User: The surface of the bacterial protein MutT mixes acidic patches, basic side chains and exposed hydrophobic loops. How can one small binder complement all of these?

The target sequence is MWDGRDFHGAKIALTFGERLVAYKRDDIPTIPSPGLWDLPGGGREGDETPIACAVREVEEEFGLIIDPASVQWCRPYAGVITDMPHSYFLAAPLDPARLSDVRFGSEGERWQPMQITDFLNHTHAVPTLQRRLRDWAEVHAANILKRS

The starting minibinder is LEKQLKFLGGLMAFILEKIVKVAPNLKTKKDERKLEKYIRFFEIVYKLFQHIAKSGKAINFDDVDFGSFDLGKNQ

Modelled complex:
Amino acid sequence: MWDGRDFHGAKIALTFGERLVAYKRDDIPTIPSPGLWDLPGGGREGDETPIACAVREVEEEFGLIIDPASVQWCRPYAGVITDMPHSYFLAAPLDPARLSDVRFGSEGERWQPMQITDFLNHTHAVPTLQRRLRDWAEVHAANILKRS
Amino acid sequence: LEKQLKFLGGLMAFILEKIVKVAPNLKTKKDERKLEKYIRFFEIVYKLFQHIAKSGKAINFDDVDFGSFDLGKNQ
Repeated sequence: MWDGRDFHGAKIALTFGERLVAYKRDDIPTIPSPGLWDLPGGGREGDETPIACAVREVEEEFGLIIDPASVQWCRPYAGVITDMPHSYFLAAPLDPARLSDVRFGSEGERWQPMQITDFLNHTHAVPTLQRRLRDWAEVHAANILKRS
Repeated sequence: LEKQLKFLGGLMAFILEKIVKVAPNLKTKKDERKLEKYIRFFEIVYKLFQHIAKSGKAINFDDVDFGSFDLGKNQ
């Protein structure tokens, strides 16, 4: 899964049917991507693996415990300039019954289930995540992409 | 160009505020890991700033993975 390369953060698409968990970033001008739709995840802490990082972030910000073995997609993405650490994009299925267990933290304005195609085509979603989610969808959700 | 350098400069200042807030109050291993995370974010932003300043060329911020920067805005 992870080859030990350095990385600064991980994001995860928690999917159920044609939807995923999304949250809206705080609309604060001093942060990047203010007010854009985002996916669970965040910065690496300690010597975490990408999966451990994403699992920790999901628990911290959504109160959900994700089984690390349920992660089906884990892809590295290089930084825009040389000598930058990578970032990871993950995907795992989520039982929709677990949505009632969400305890949303203070990092972000609000969360909601969102159609995957709505996220992919949203004019106010984080662009790197849209591209990385499309990579996953072309393999695991191609039927959804054809209908959109 | 100048807008991108201004934004990155402001972001570095914001990250430094997080560092200054955490550093004198480290009580747990979690606090230490959070400080290390913020320092890493600062280094990444500084590297971007240097690249733009040295090359004189803007980059497309839509290509930068800023989304992983969880700066704890509501703490």

Advisor: It approaches with two helices and a long terminal loop. Every structure and outcome here is a computational prediction, with nothing measured experimentally. Each variant makes replacements in the incumbent, the best binder so far, and is compared with it.

User: What happens with Asp65 to Lys and Asn74 to Thr?

Advisor: Affinity is expected to fall sharply, and no reliable binding arrangement emerges. In the binder's loop, Asp65 forms a salt bridge with target Arg132 and a hydrogen bond with Ser87, whereas Asn74 only grazes the target. Lysine probably introduces repulsion.

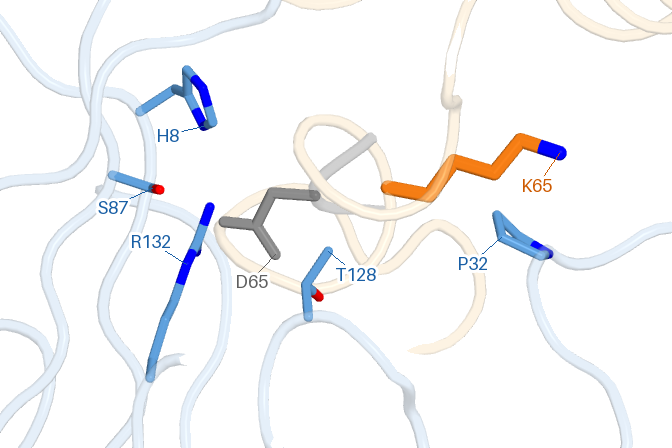
Asp65 to Lys near target Ser87 and Arg132, with the old side chain gray, the new orange and target residues blue. Each close-up shows one of several predicted models, with close polar atoms joined by dashes; some don't hold up in repeat predictions, and the text doesn't count them.

User: And Asp65 to Tyr, with Leu11 to Asn?

Advisor: This variant is expected to reduce affinity. Tyrosine lies against target Thr128, Leu129 and Arg132, but that packing apparently cannot replace aspartate's polar bonds. Asn11, in the first helix, keeps contact with target Pro32, though it may share responsibility.

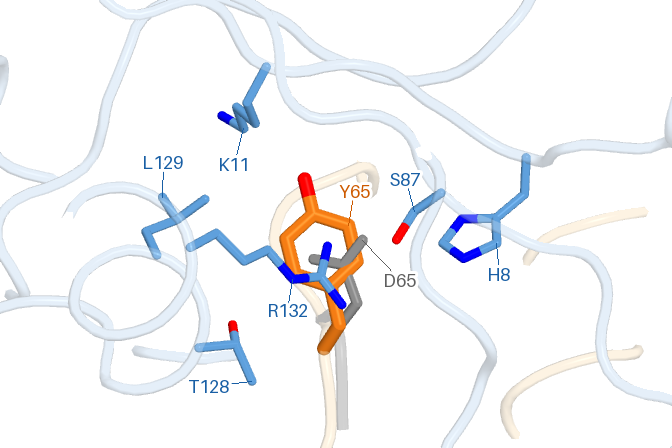
Asp65 to Tyr among target Thr128, Leu129 and Arg132.

User: What about Gly72 to Asn and Asn74 to His?

Advisor: Expected affinity hardly moves. Loop position 72 trades a backbone hydrogen bond with target Glu107 for a bond to Asp26, and His74 bonds to target Ser106. Such bonds may merely replace those made with water.

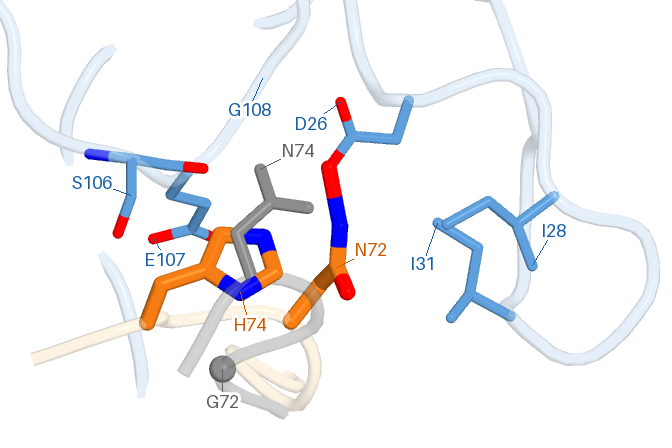
Gly72 to Asn and Asn74 to His near target Asp26, Ser106 and Glu107.

User: Phe14 to Leu and Lys30 to Pro?

Advisor: No real change in affinity is expected. Leucine loosens the first helix's contact with target Thr30 and Ile31, and proline removes the second helix's Lys30 salt bridges to target Glu45 and Glu60. Binder Lys34 picks up Glu45, perhaps compensating.

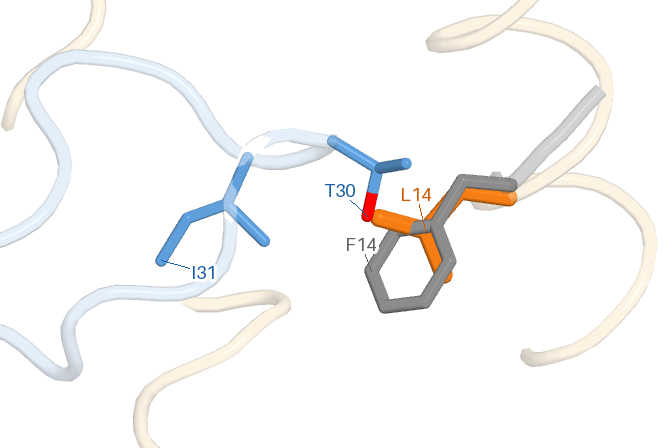
Phe14 to Leu beside target Thr30 and Ile31.

User: How do Arg33 to Ala and Asp70 to Arg fare?

Advisor: They leave predicted affinity level. Ala33 still touches target Glu45. In the loop, Arg70 escapes aspartate's like-charge pairing and forms salt bridges with target Glu61 and Glu107. The contacts do not explain the absence of a gain.

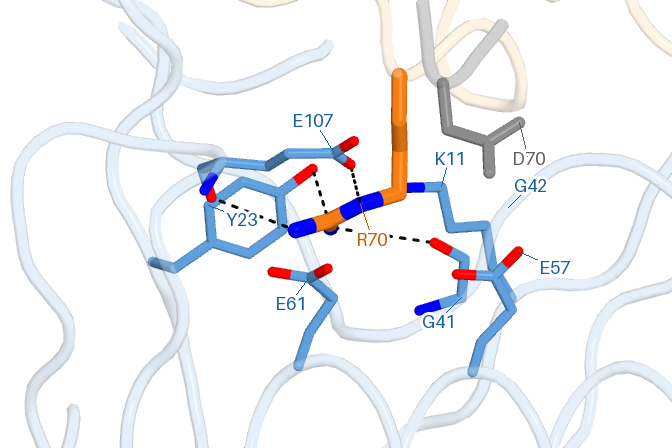
Asp70 to Arg near target Tyr23, Glu61 and Glu107.

User: Asp62 to Gln with Ser68 to Met?

Advisor: Affinity is expected to hold steady. Both loop positions keep their backbone hydrogen bonds, to target Arg131 and Gly43 respectively. Methionine spreads across target His8 through Lys11, but binder Asp65 and Phe69 lose packing, possibly cancelling the benefit.

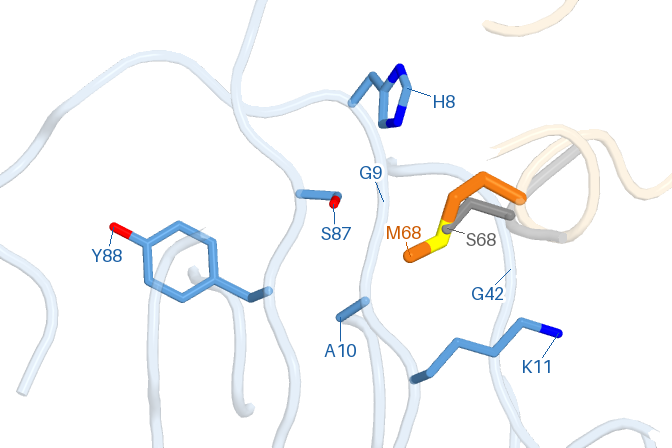
Ser68 to Met alongside target His8, Gly9, Ala10 and Lys11.

User: What of Gly67 to Asp and Asn74 to Gln?

Advisor: Predicted affinity stays about the same. Asp67 adds hydrogen bonds to target Arg25 and Thr128, but its charge sits near target Asp38, which may offset them. Gln74 makes no lasting contact.

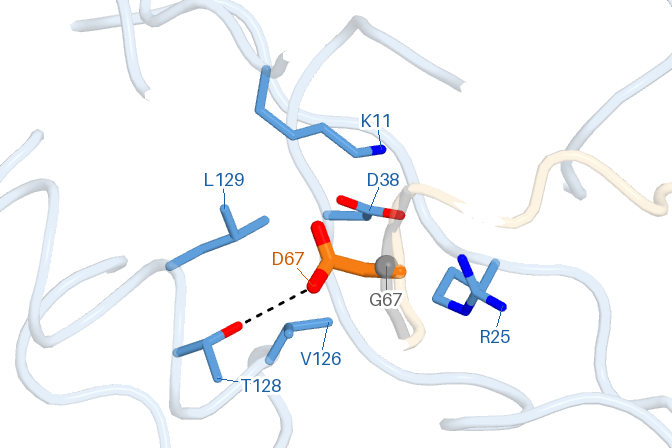
Gly67 to Asp near target Arg25, Asp38 and Thr128.

User: Phe7 to Met and Asp63 to Glu?

Advisor: This pair is expected to leave affinity unchanged. Position 7 loses its packing against target Pro32, and position 63 its salt bridge with target Arg131, suggesting that neither contact is essential.

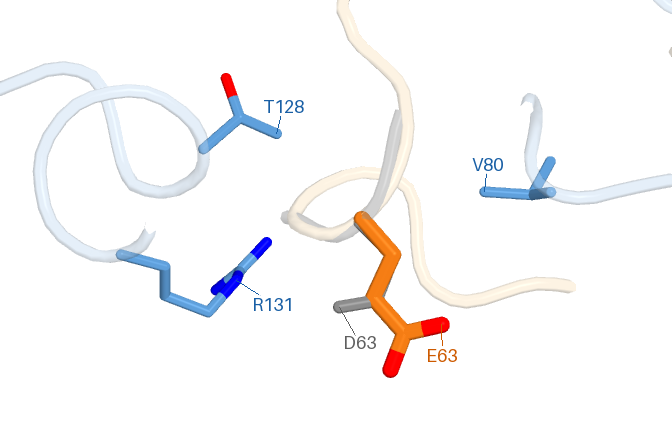
Asp63 to Glu near target Val80, Thr128 and Arg131.

User: And Leu11 to Phe with Ser68 to Asp?

Advisor: Little difference in affinity is predicted. Phenylalanine rests on target Pro32 as leucine does. Asp68 adds hydrogen bonds to target His8 and Ser87, while binder Arg40 and Asp65 lose contact with that histidine, perhaps an even trade.

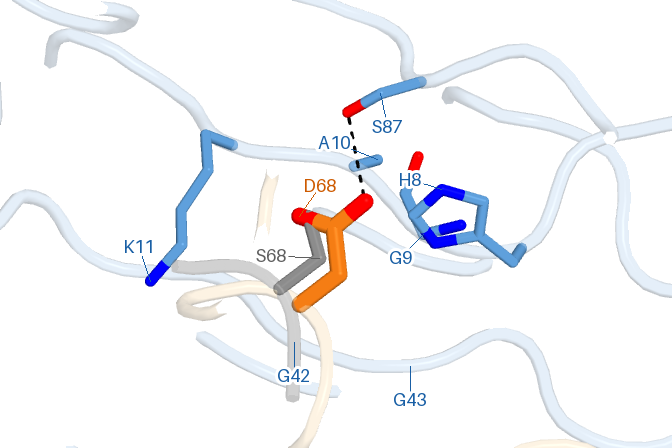
Ser68 to Asp near target His8, Gly43 and Ser87.

User: What about Asp65 to Lys with Asn74 to Ile?

Advisor: A large reduction in affinity is expected, and the binder cannot be placed with confidence. Lys65 now fares equally badly with different partners at position 74, which points to the charge reversal beside target Arg132.

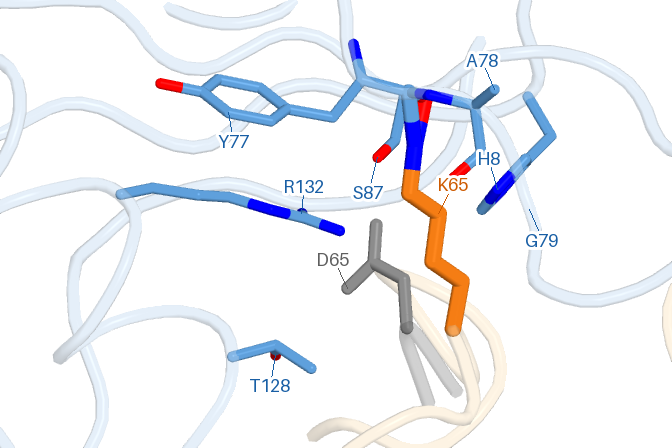
Asp65 to Lys near target His8, Ser87 and Arg132.

User: Lys30 to Asn and Arg40 to Asp?

Advisor: Together they are expected to reduce affinity. Both helical positions disengage. Arg40's salt bridge with target Asp6 also disappears in neutral variants, so the likelier cost is placing a negative charge near that aspartate, although Asn30 may contribute.

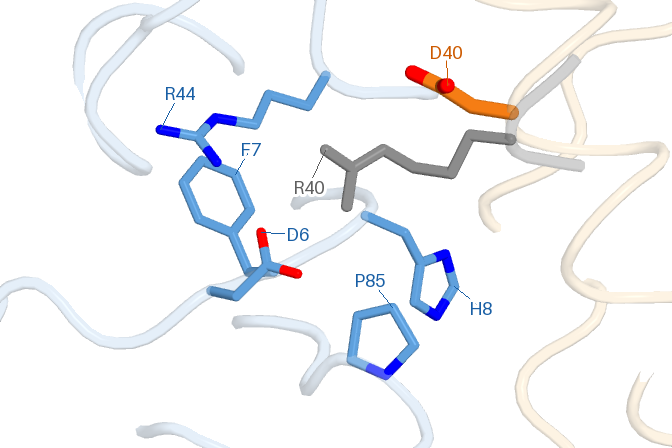
Arg40 to Asp near target Asp6, His8 and Arg44.

User: How about Lys30 to Arg and Lys37 to Asn?

Advisor: Lower affinity is expected. Arg30 keeps a salt bridge to target Glu60, but Asn37 gives up lysine's bridges to target Glu45 and Glu57. A short, neutral side chain seems poorly suited to this acidic patch.

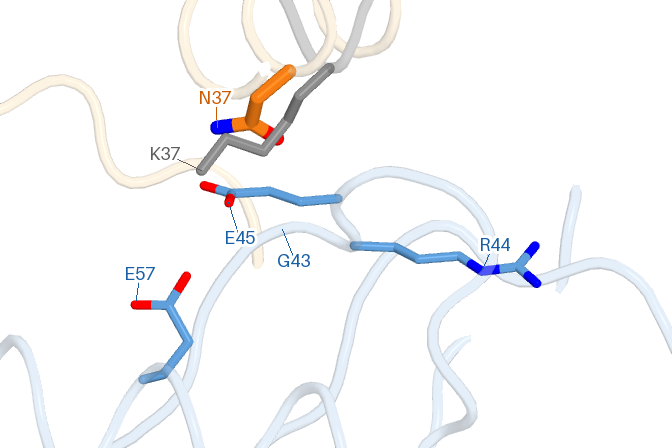
Lys37 to Asn near target Gly43, Glu45 and Glu57.

User: Lys30 to Thr with Phe41 to Ile?

Advisor: These replacements are expected to reduce affinity. Threonine loses the bridges to target Glu45 and Glu60, and isoleucine loses the ring's contact with target Gly43. Since proline is tolerated at position 30, losing Phe41 is the likelier cause.

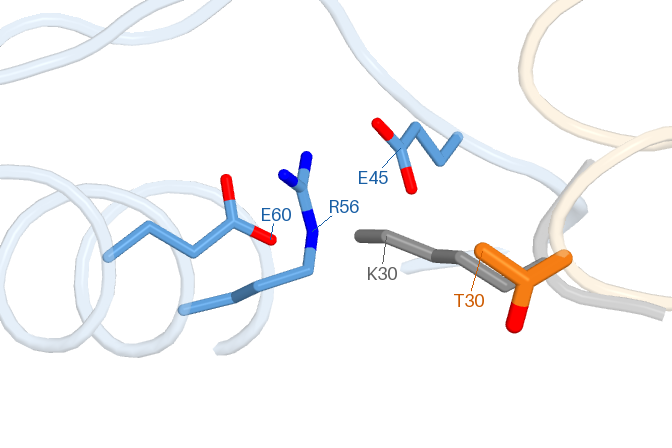
Lys30 to Thr near target Glu45, Arg56 and Glu60.

User: Lys37 to Tyr and Ser68 to Gln?

Advisor: Predicted affinity drops. Tyrosine still touches target Gly43 but forms no salt bridges, while Gln68 adds a hydrogen bond to the backbone of target Ala10. As with asparagine, the missing charge at position 37 is the probable cost.

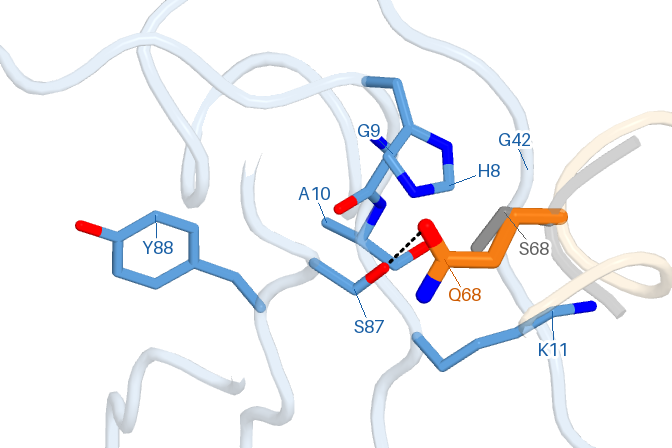
Ser68 to Gln near target His8, Ala10 and Ser87.

User: What happens with Phe7 to Glu and Arg33 to Lys?

Advisor: Affinity is expected to remain similar. Glu7 lets go of target Pro32, and Lys33 keeps contact with target Gly46 while losing Glu45. Both positions appear tolerant.

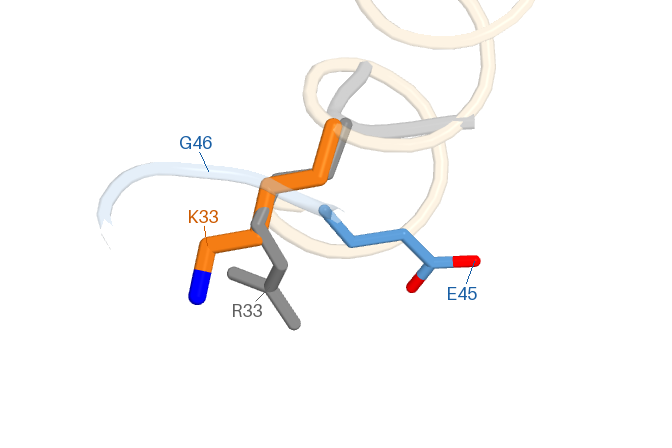
Arg33 to Lys beside target Glu45 and Gly46.

User: Leu48 to Arg and Ser68 to Arg?

Advisor: This variant is expected to reduce affinity greatly, with no dependable bound structure. Leu48, in the second helix, normally covers target Ile81 and Met84, a hydrophobic patch ill suited to a charge. Arg68 might also crowd or repel target Lys11. Either could be responsible.

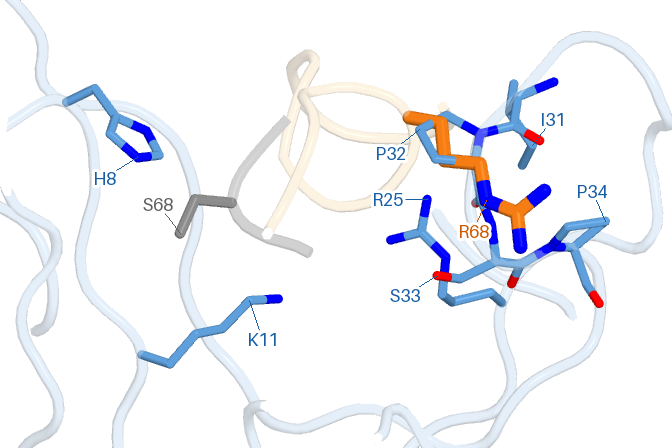
Ser68 to Arg, overlaid on the incumbent's pose, near target His8, Lys11 and Arg25.

User: Asp62 to Asn and Gly67 to Ser?

Advisor: This variant is expected to enhance affinity, and it replaces the starting design as the incumbent. Asn62 retains the contacts with target Pro127 and Arg131. Ser67 keeps its backbone bond to target Lys11, adds one to Arg25 and touches Val126. It may offer what Asp67 does without repelling target Asp38, but neither replacement is tested alone.

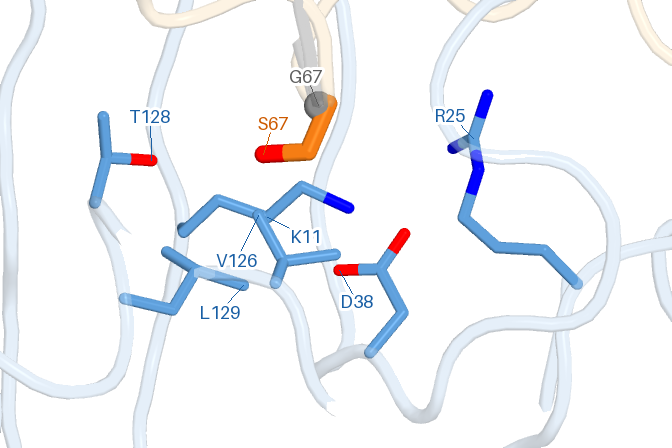
Gly67 to Ser near target Lys11, Arg25, Asp38 and Val126.

User: Leu1 to Met and Phe14 to His?

Advisor: Enhanced affinity is expected, so both are carried forward. His14 preserves the ring packing against target Thr30 and Ile31 and adds a hydrogen bond to Thr30. That is the plausible source, since position 1 has no stable contact before or after, though the effects are not separated.

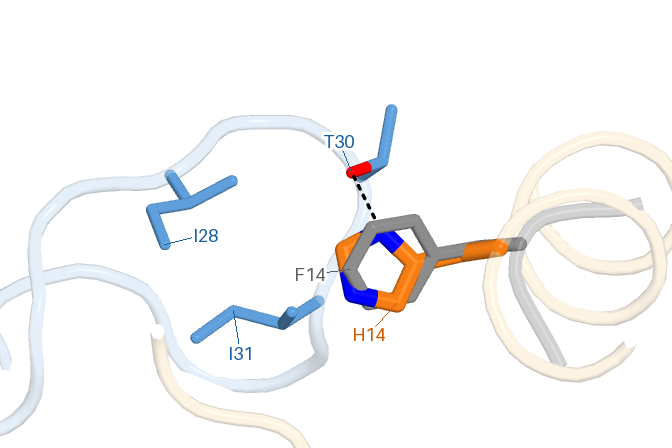
Phe14 to His beside target Ile28, Thr30 and Ile31.

User: Which design is best overall, and what does this target want?

Advisor: The best combines Leu1 to Met, Phe14 to His, Asp62 to Asn and Gly67 to Ser. It is expected to enhance affinity greatly over the start, and its interface is confidently predicted.

Its sequence is MEKQLKFLGGLMAHILEKIVKVAPNLKTKKDERKLEKYIRFFEIVYKLFQHIAKSGKAINFNDVDFSSFDLGKNQ

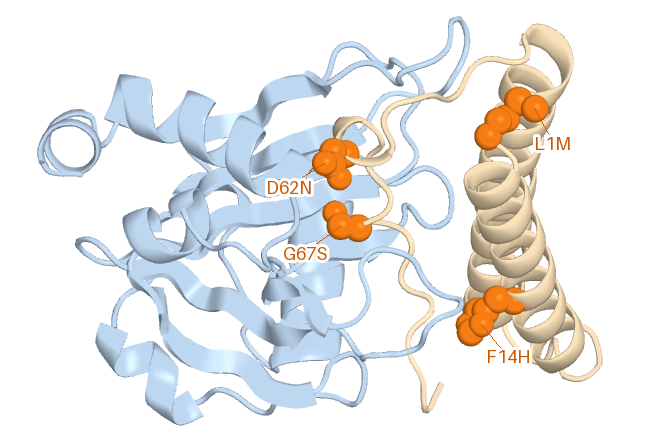
The final complex, with the target pale blue, the binder pale orange and side chains that differ from the start as orange spheres.

The predictions favor aspartate at binder position 65, facing target Ser87 and Arg132, and lysine at 37, facing target Glu45. Less directly, they support keeping Arg40, an aromatic Phe41 over target Gly43, and a hydrophobic Leu48 against target Ile81 and Met84. They also favor small, neutral serine at 67 together with asparagine at 62, and a ring at 14 that can hydrogen-bond to target Thr30.

They disfavor reversing the charge at 65 or 40, removing it at 37, and placing arginines at 48 and 68 together. Extra contacts at 68, 70, 72 and 74 bring no predicted gain in the pairs tried.